# Tuning a nanobody against an ArsR family regulator

The target is an ArsR family transcriptional regulator from Methanomicrobia.

Target sequence: MNSSLNDINYEKLEKLPPSAKLVFKTLEANGQMTQKDIIRETILPSRTVRYALNRLKEEKILLERFYFLDSRQSLYEIKRPMSNALAV

Starting nanobody, numbered sequentially along the chain: EVQLVESGGGLVQPGGSLRLSCAASGFEFEFYWMSWVRQAPGKGLEWVATIRPHGDYPDYVDSVKGRFTISRDNAKKSLYLQMNSLRAEDTAVYYCARISYSPYEAAYRGQGTLVTVSS

Structure prediction before any mutation:
Amino acid sequence: MNSSLNDINYEKLEKLPPSAKLVFKTLEANGQMTQKDIIRETILPSRTVRYALNRLKEEKILLERFYFLDSRQSLYEIKRPMSNALAV
Amino acid sequence: EVQLVESGGGLVQPGGSLRLSCAASGFEFEFYWMSWVRQAPGKGLEWVATIRPHGDYPDYVDSVKGRFTISRDNAKKSLYLQMNSLRAEDTAVYYCARISYSPYEAAYRGQGTLVTVSS
């Protein structure tokens, strides 16, 4: 795990609400998840999860990708170190 | 380097069974959705099945539901497809794929393993 990028993410998390911190930790531990997966795992209300995801996206902490079987859903994951993400 | 290596294909009679394996390396396998896709002779790629990082809520194309089972072992960084009640139309090269945007993207797919179902 790239500790430099994680340190930057944790600095940004410090000022975010507890729900965003919980969603971040859930993605960090579980890998790629849909919004429904996150709701199930965190037991947060759906509106709370949507708010948390939006706050994390605003801070550029996570990546959002369309789920190919249902383009109305996204897969979320923690934004990984730039060298790993750009190695492709 | 991301590597996916499929194995377990072969020749089998209709109604038979095969178990496919995929060995993954070069990435944190346990954090990714994984899929099986297949390509029949002279046709395009068809999605077969997908499984989440923790192995829950697998999903299948209708034509294989009840016959095929996708599973994974994150400790061994391995993906599996148990294929039962095989039919001639299941004949294809089967590929293990890491989900990024689409399982049809060649950059995250192995070399494939051939399954031939014939009487």

All structures and binding changes described here are computed predictions rather than laboratory measurements.

## The CDR loops around target Gln32 and Phe68

Round 1. Introduced into the starting design, our first lead, W33V+P103V produces a predicted loss in binding. In CDR1, Trp33 hydrogen-bonds to target Gln32 and lies against Gln32, Thr34, Tyr67 and Leu75, while CDR3's Pro103 rests on target Phe68. The variant cannot be placed reliably on the target. Valine may be too small to replace the tryptophan, though either mutation could be responsible.

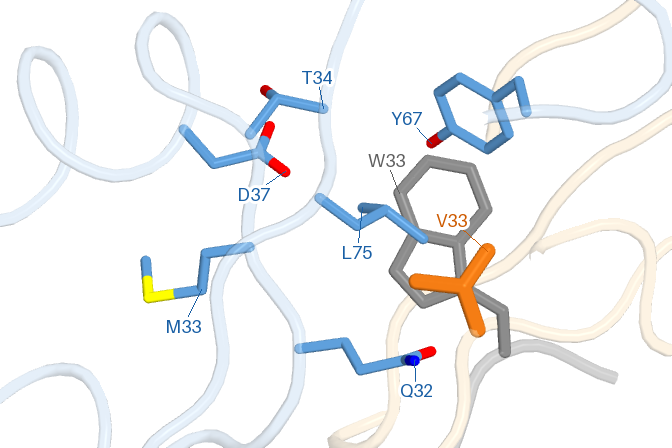
W33V, with the old side chain gray, the new one orange, and target residues including Gln32, Tyr67 and Leu75 blue. Dashes in these pictures mark polar contacts in a single prediction; the text goes by what most predictions agree on, which may be fewer bonds.

Round 2. The T50V+S102R variant is predicted to show weaker binding than the current lead. Binder Thr50 has no stable target contact, and Ser102 only grazes target Phe68. The variant has no dependable pose, and these sparse contacts do not explain the loss.

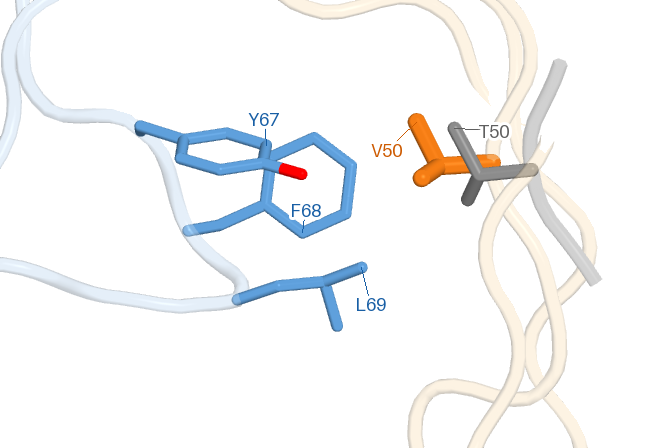
T50V with target Tyr67, Phe68 and Leu69.

Round 3. Per the model, binding after Y32W+S35K+Y57N moves downward. In the lead, Tyr32 sits against target Gln32, Ser35 brushes target Phe68, and Tyr57 leans on target Arg40. The new contacts are uncertain, but lost aromatic packing or crowding by the larger side chains could contribute.

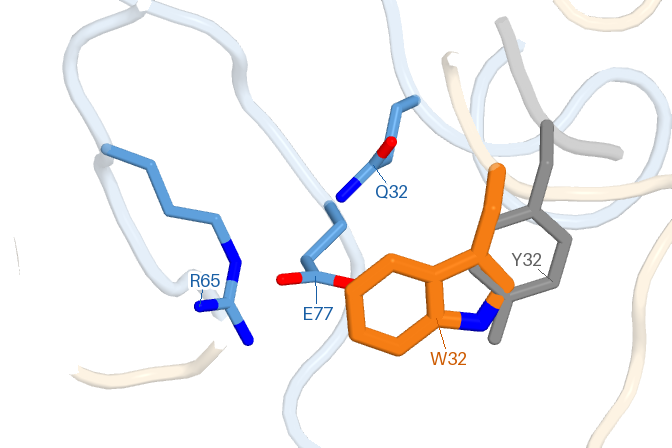
Y32W with target Gln32, Arg65 and Glu77.

Round 4. The binder carrying S35G+R52A+Y57R is predicted to fall far short of the current lead, and no clear binding mode emerges. Alanine removes the salt bridge from CDR2's Arg52 to target Asp37. Arg57 also puts a positive charge where tyrosine meets target Arg40, which may cause repulsion.

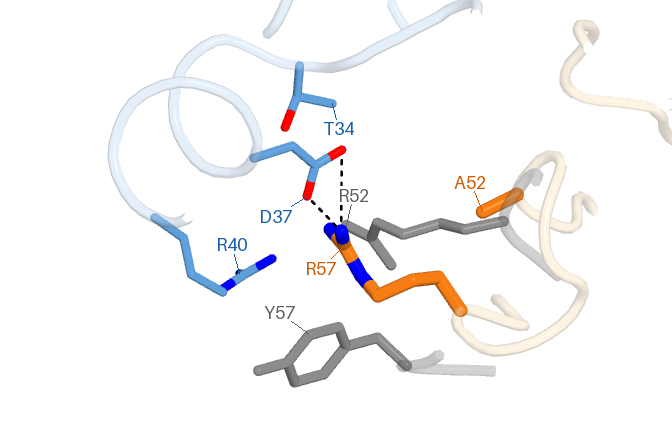
R52A+Y57R with target Thr34, Asp37 and Arg40.

Round 5. Y32V+W33I+R52H is expected to make the nanobody a looser binder. It removes both rings that lie against target Gln32, and histidine, shorter and mostly neutral, is probably a poor substitute for arginine at target Asp37. Without a reliable pose, these remain inferences.

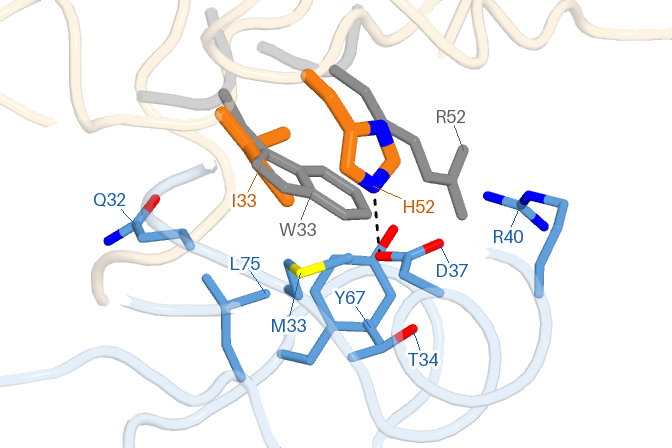
W33I+R52H with target Gln32, Asp37, Arg40 and Tyr67.

Round 6. In the prediction, P53L+Y101F looks like a much worse binder than the current lead. Binder Pro53 only skims target Asn30 and Gln32, while Tyr101 rests on target Phe66. The variant's placement is unresolved. Proline's restricted backbone may help shape CDR2, but the lost tyrosine hydroxyl could also matter.

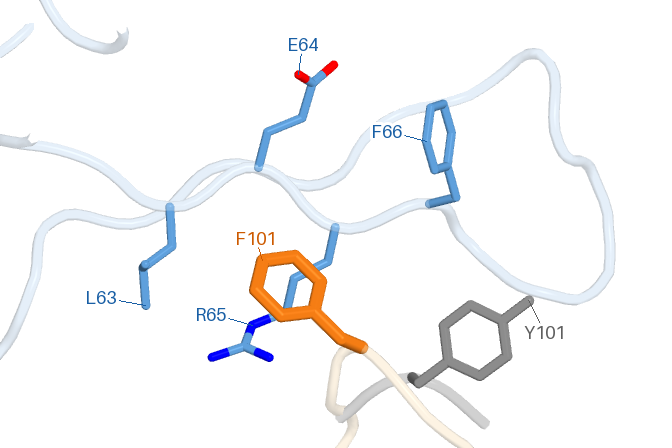
Y101F with target Leu63, Glu64, Arg65 and Phe66.

## Target Asn30, Gly31 and their surroundings

Round 7. Introduced into the lead, still the starting design, F31Y+H54R produces a predicted gain in binding. Tyr31 keeps phenylalanine's packing against target Gly31 and the main-chain hydrogen bond with target Gln32, and now reaches target Arg80. Like histidine, Arg54 touches and hydrogen-bonds to target Asn30, but its long, charged side chain adds a salt bridge to target Glu41. Binder Tyr101 also picks up target Arg65. Adding contacts while keeping the old ones plausibly explains the gain, and both mutations are carried forward.

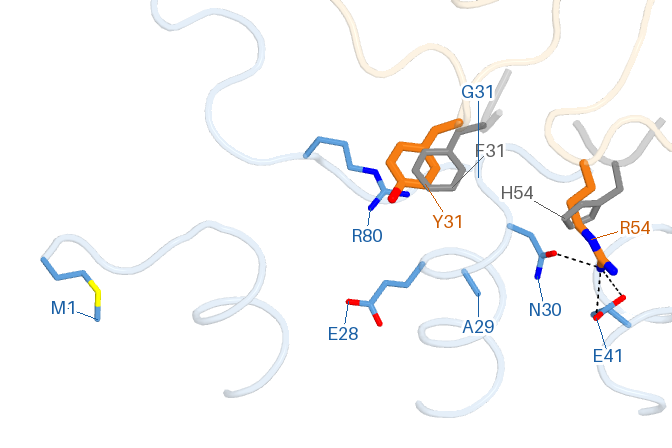
F31Y+H54R with target Asn30, Gly31, Glu41 and Arg80.

Round 8. The S100G+A107L variant is expected to show weaker binding than the new lead. In CDR3, Ser100 lightly touches target Gln32 and Arg65, and glycine retains only the latter contact. Neither alanine nor leucine at binder position 107 engages the target steadily. The contacts explain little, although glycine might loosen the loop.

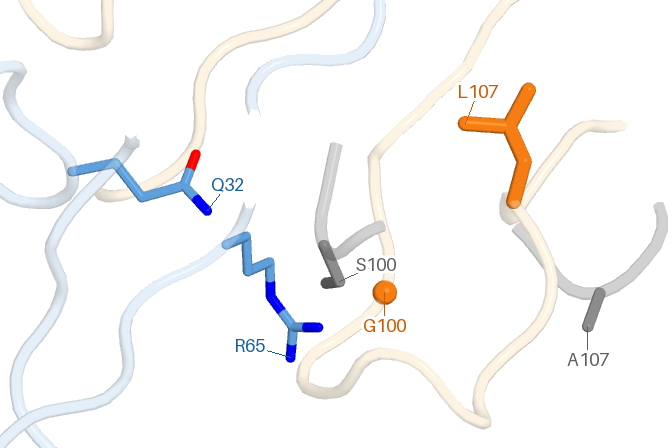
S100G+A107L with target Gln32 and Arg65.

Round 9. Computed binding after Y31E+P53Y+S100Q moves sharply downward, with no trustworthy pose. Glutamate removes the ring that spans target Gly31 and Arg80. Binder Pro53, which also meets target Gly31 in this lead, gives way to a bulky tyrosine that may not fit.

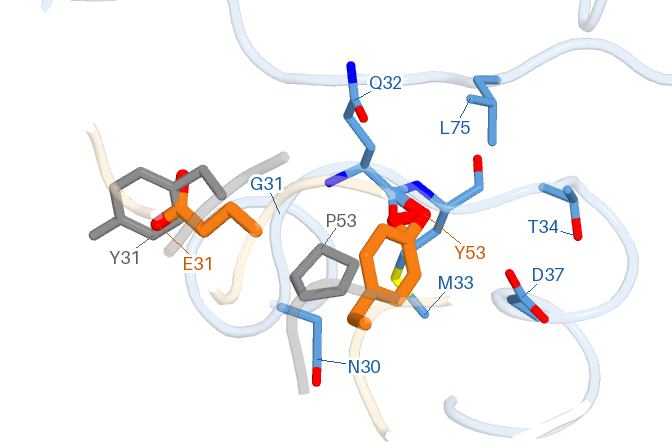
Y31E+P53Y with target Asn30, Gly31 and Gln32.

## CDR1 and CDR3 near target Tyr67

Round 10. With E28W+W33N+P103W, the binder is modelled to underperform the current lead by a wide margin. The mutations remove Glu28's salt bridge to target Arg80, Trp33's broad packing surface, and the proline resting on target Phe68. The variant cannot be positioned with confidence, and any of these losses could contribute.

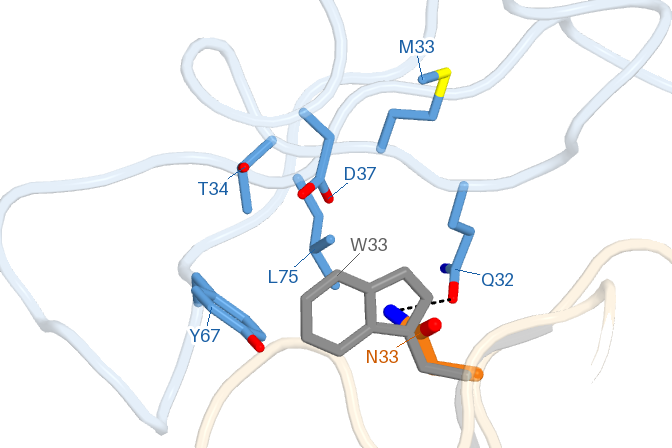
W33N with target Gln32, Thr34, Tyr67 and Leu75.

Round 11. W33F+R98F+I99P is predicted to make the nanobody a much tighter binder. Phe33 lacks tryptophan's ring NH and loses the hydrogen bond to the backbone of target Gln32. It keeps its own backbone bond to that residue and all of the packing partners, and adds target Met33. Ile99 bonds through its backbone to target Gln32 and leans on target Phe68, whereas Pro99 lies against target Tyr67 and forms a main-chain hydrogen bond with target Phe68. Binder position 98 has no stable contact before or after.

The pose shifts, bringing Tyr32 onto target Leu86 and Ser100 onto target Arg65, while Glu28 loses its bridge to target Arg80 and framework Trp47 leaves target Phe68. Proline may hold CDR3 in a shape suited to backbone pairing, but no single mutation can be credited. All three enter the lead.

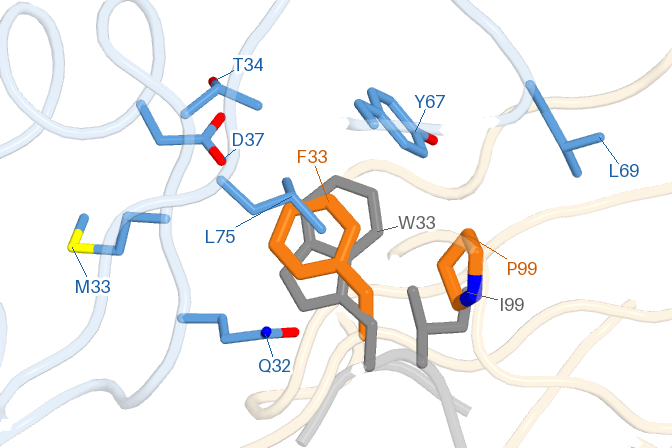
W33F+I99P with target Gln32, Met33, Tyr67 and Leu75.

## CDR2 along target Asn30 and Asp37

Round 12. F27E+R54V looks, by prediction, like a worse binder than the current lead. Glu27 packs against target Met82, which Phe27 only grazes, and Val54 keeps arginine's contact with target Asn30. However, Tyr31 slips off target Gly31. That loss, or the more negative net charge, may account for the decline.

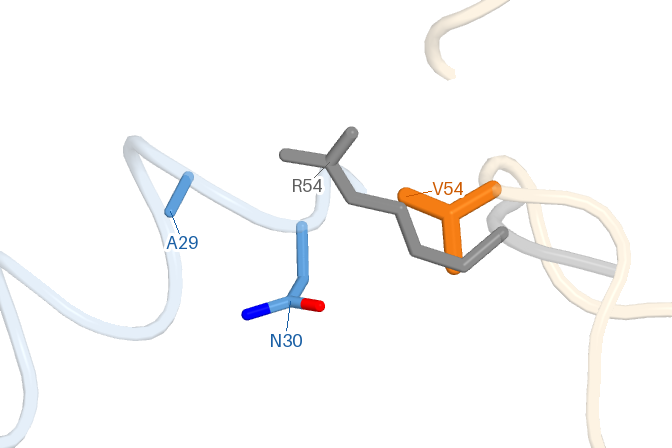
R54V with target Ala29 and Asn30.

Round 13. Introduced into the current lead, P53N+R54Y produces a large loss in predicted binding. Asn53 trades proline's packing against target Gly31 and Gln32 for hydrogen bonds to the backbone of target Asn30 and Gln32. Tyr54 stays on target Asn30 and adds a hydrogen bond to it. Such bonds must repay the cost of shedding water, and here they may not offset losing proline's fit and rigidity.

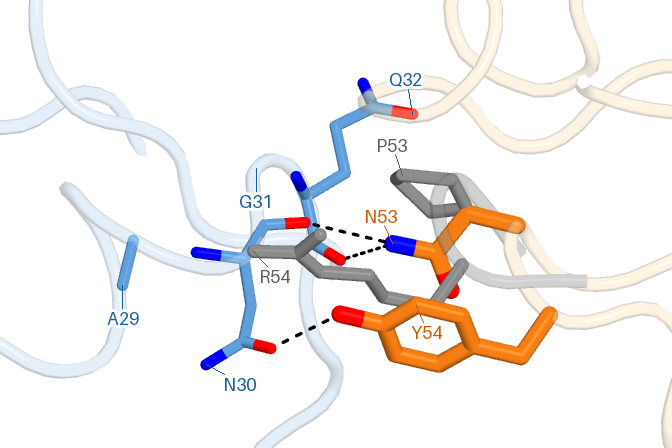
P53N+R54Y with target Ala29, Asn30, Gly31 and Gln32.

Round 14. The R52G+P99F variant is predicted to show far weaker binding than the current lead. No convincing pose is found. Glycine cannot form the salt bridge to target Asp37, and phenylalanine may disturb the loop shape that sets Pro99 against target Tyr67 and Phe68.

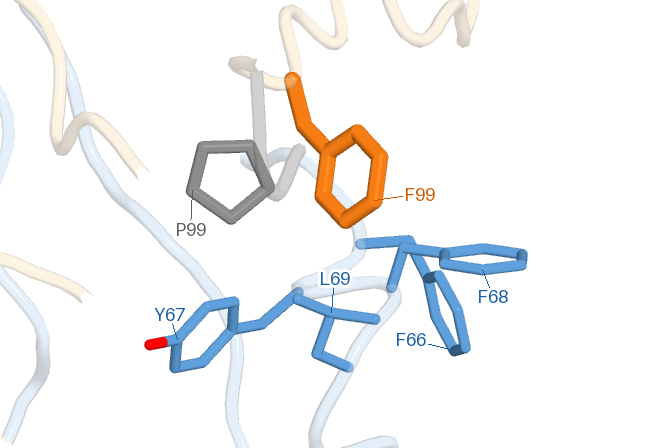
P99F overlaid on the lead's pose, with target Phe66, Tyr67, Phe68 and Leu69.

Round 15. Per the model, binding after R52S+R54W+P99L drops steeply, again without a settled pose. Binder Arg52 and Pro99 are once more replaced together, suggesting that at least one matters. A bulky tryptophan beside target Asn30 may add to the cost.

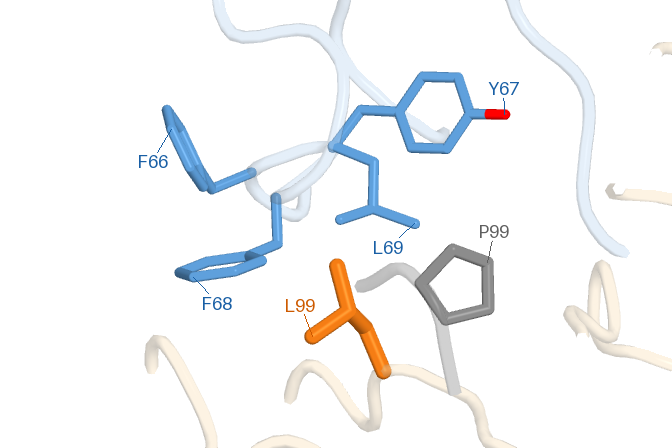
P99L overlaid on the lead's pose, with target Tyr67, Phe68 and Leu69.

## Ring and backbone contacts near target Gly31 and Phe68

Round 16. The binder carrying Y31W+P53D+S102V is predicted to trail far behind the current lead. In the lead, Tyr31 and Pro53 both touch target Gly31, and Ser102 brushes target Phe68. The new contacts cannot be read reliably, but aspartate may be costly because it brings charge and flexibility to a packed proline site.

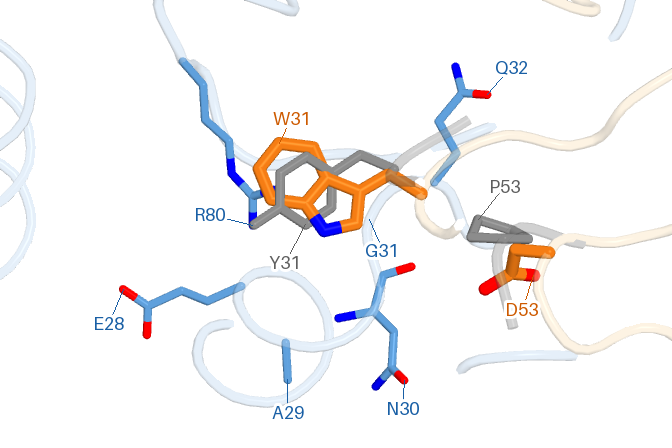
Y31W+P53D with target Asn30, Gly31, Gln32 and Arg80.

Round 17. Y31W+P99W+S102I is expected to make the nanobody a much looser binder. In a shifted pose, Trp31 keeps tyrosine's contacts and adds target Glu77 and Ile78, hydrogen-bonding to the former. Ile102 grazes target Leu86 instead of Phe68. Trp99 rests on target Phe68 but lacks proline's backbone bond and its contact with target Tyr67. Binder Pro53 and Ser100 also lose their packing against target Gly31 and Arg65, respectively. These losses seem to outweigh the additions.

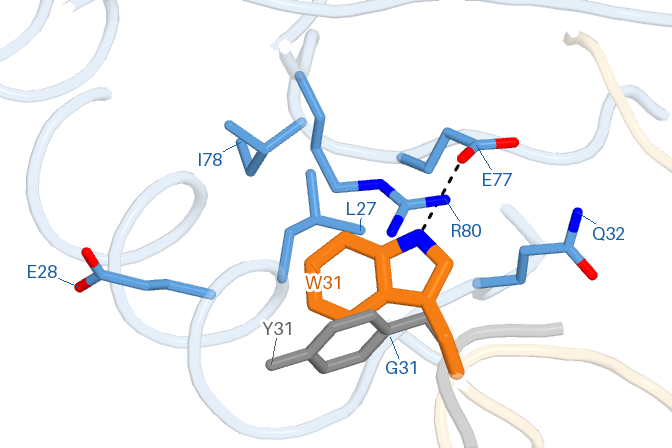
Y31W with target Gly31, Gln32, Glu77, Ile78 and Arg80.

Round 18. As modelled, R54Y+Y57E+S102F looks like a far worse binder than the current lead. Tyr54 stays on target Asn30 and bonds to the backbone of target Ala29, while Phe102 makes fuller contact with target Phe68 than serine does. Glu57 replaces packing against target Arg40 with a salt bridge, but sits near the like charge of target Asp37. Although unmutated, Pro99 loses both its contacts and Pro53 leaves target Gly31, suggesting that the local gains come at the expense of the overall fit.

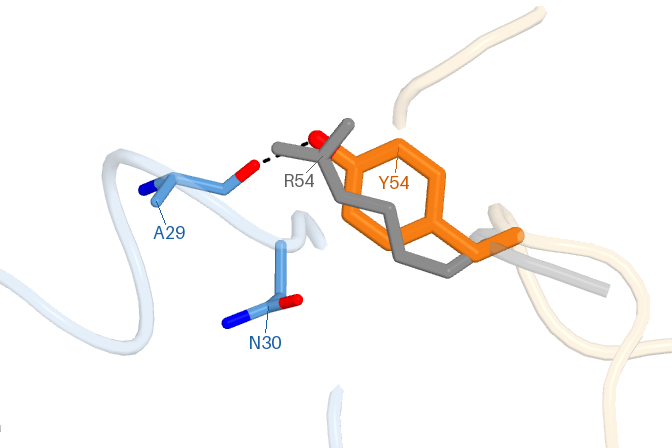
R54Y with target Ala29 and Asn30.

Round 19. Introduced into the current lead, F33T+P103W+Y108R produces a predicted loss in binding. Thr33 hydrogen-bonds to target Gln32 but gives up all of phenylalanine's packing. Trp103 reaches target Phe68, which Pro103 no longer does, and Arg108 loses tyrosine's faint contact with target Val88. Binder Phe27 and Tyr32 gain target Leu86 and Glu77, respectively, while Tyr31 leaves target Gly31. The missing ring at binder position 33 is a plausible cause.

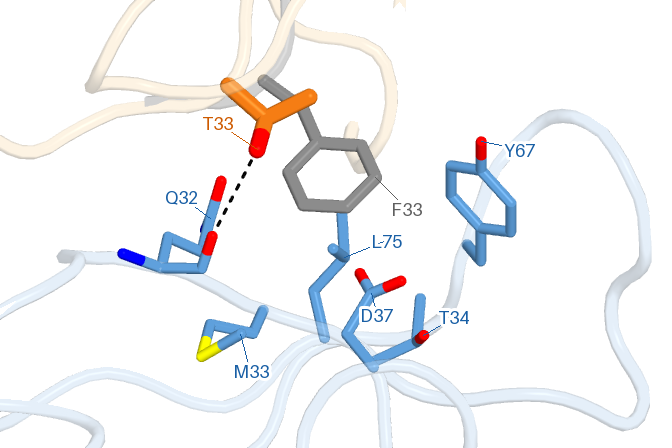
F33T with target Gln32, Met33, Thr34, Tyr67 and Leu75.

## The whole interface

The best design is the lead from round 11, carrying F31Y+W33F+H54R+R98F+I99P. It is predicted to bind far better than the starting nanobody, with moderate confidence in the modelled interface.

Final sequence: EVQLVESGGGLVQPGGSLRLSCAASGFEFEYYFMSWVRQAPGKGLEWVATIRPRGDYPDYVDSVKGRFTISRDNAKKSLYLQMNSLRAEDTAVYYCAFPSYSPYEAAYRGQGTLVTVSS

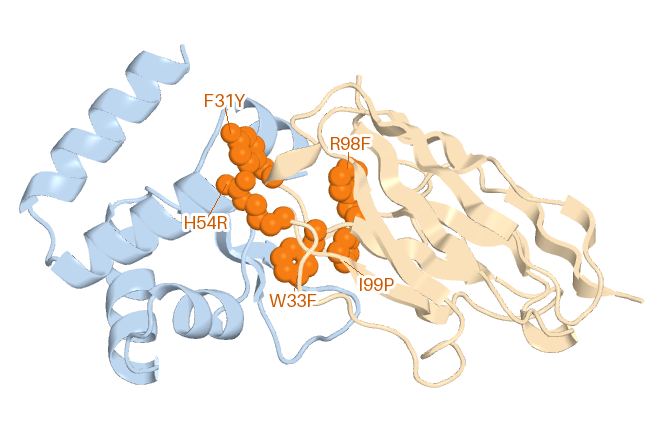
The final complex, with the target pale blue, the binder pale orange, and side chains that differ from the start as orange spheres.

Because mutations always come in groups here, preferences at single positions are inferences. In CDR1, the predictions favor aromatic rings around target Gln32. Tyr31 and Phe33 hydrogen-bond to it through their backbones, Tyr32 lies against it, and the Phe33 ring also covers target Met33, Thr34, Tyr67 and Leu75.

In CDR2, they favor a positive Arg52 for target Asp37, a compact, rigid Pro53 at target Gly31, a long Arg54 beside target Asn30, and an aromatic Tyr57 against target Arg40. In CDR3, they favor Pro99 lying on target Tyr67 and pairing backbones with target Phe68, with Tyr101 packing and hydrogen-bonding at target Arg65 and Leu86.

The predictions disfavor combinations that remove the ring at binder position 33, replace Arg52 or either of these prolines, or add peripheral contacts while unseating the central ones.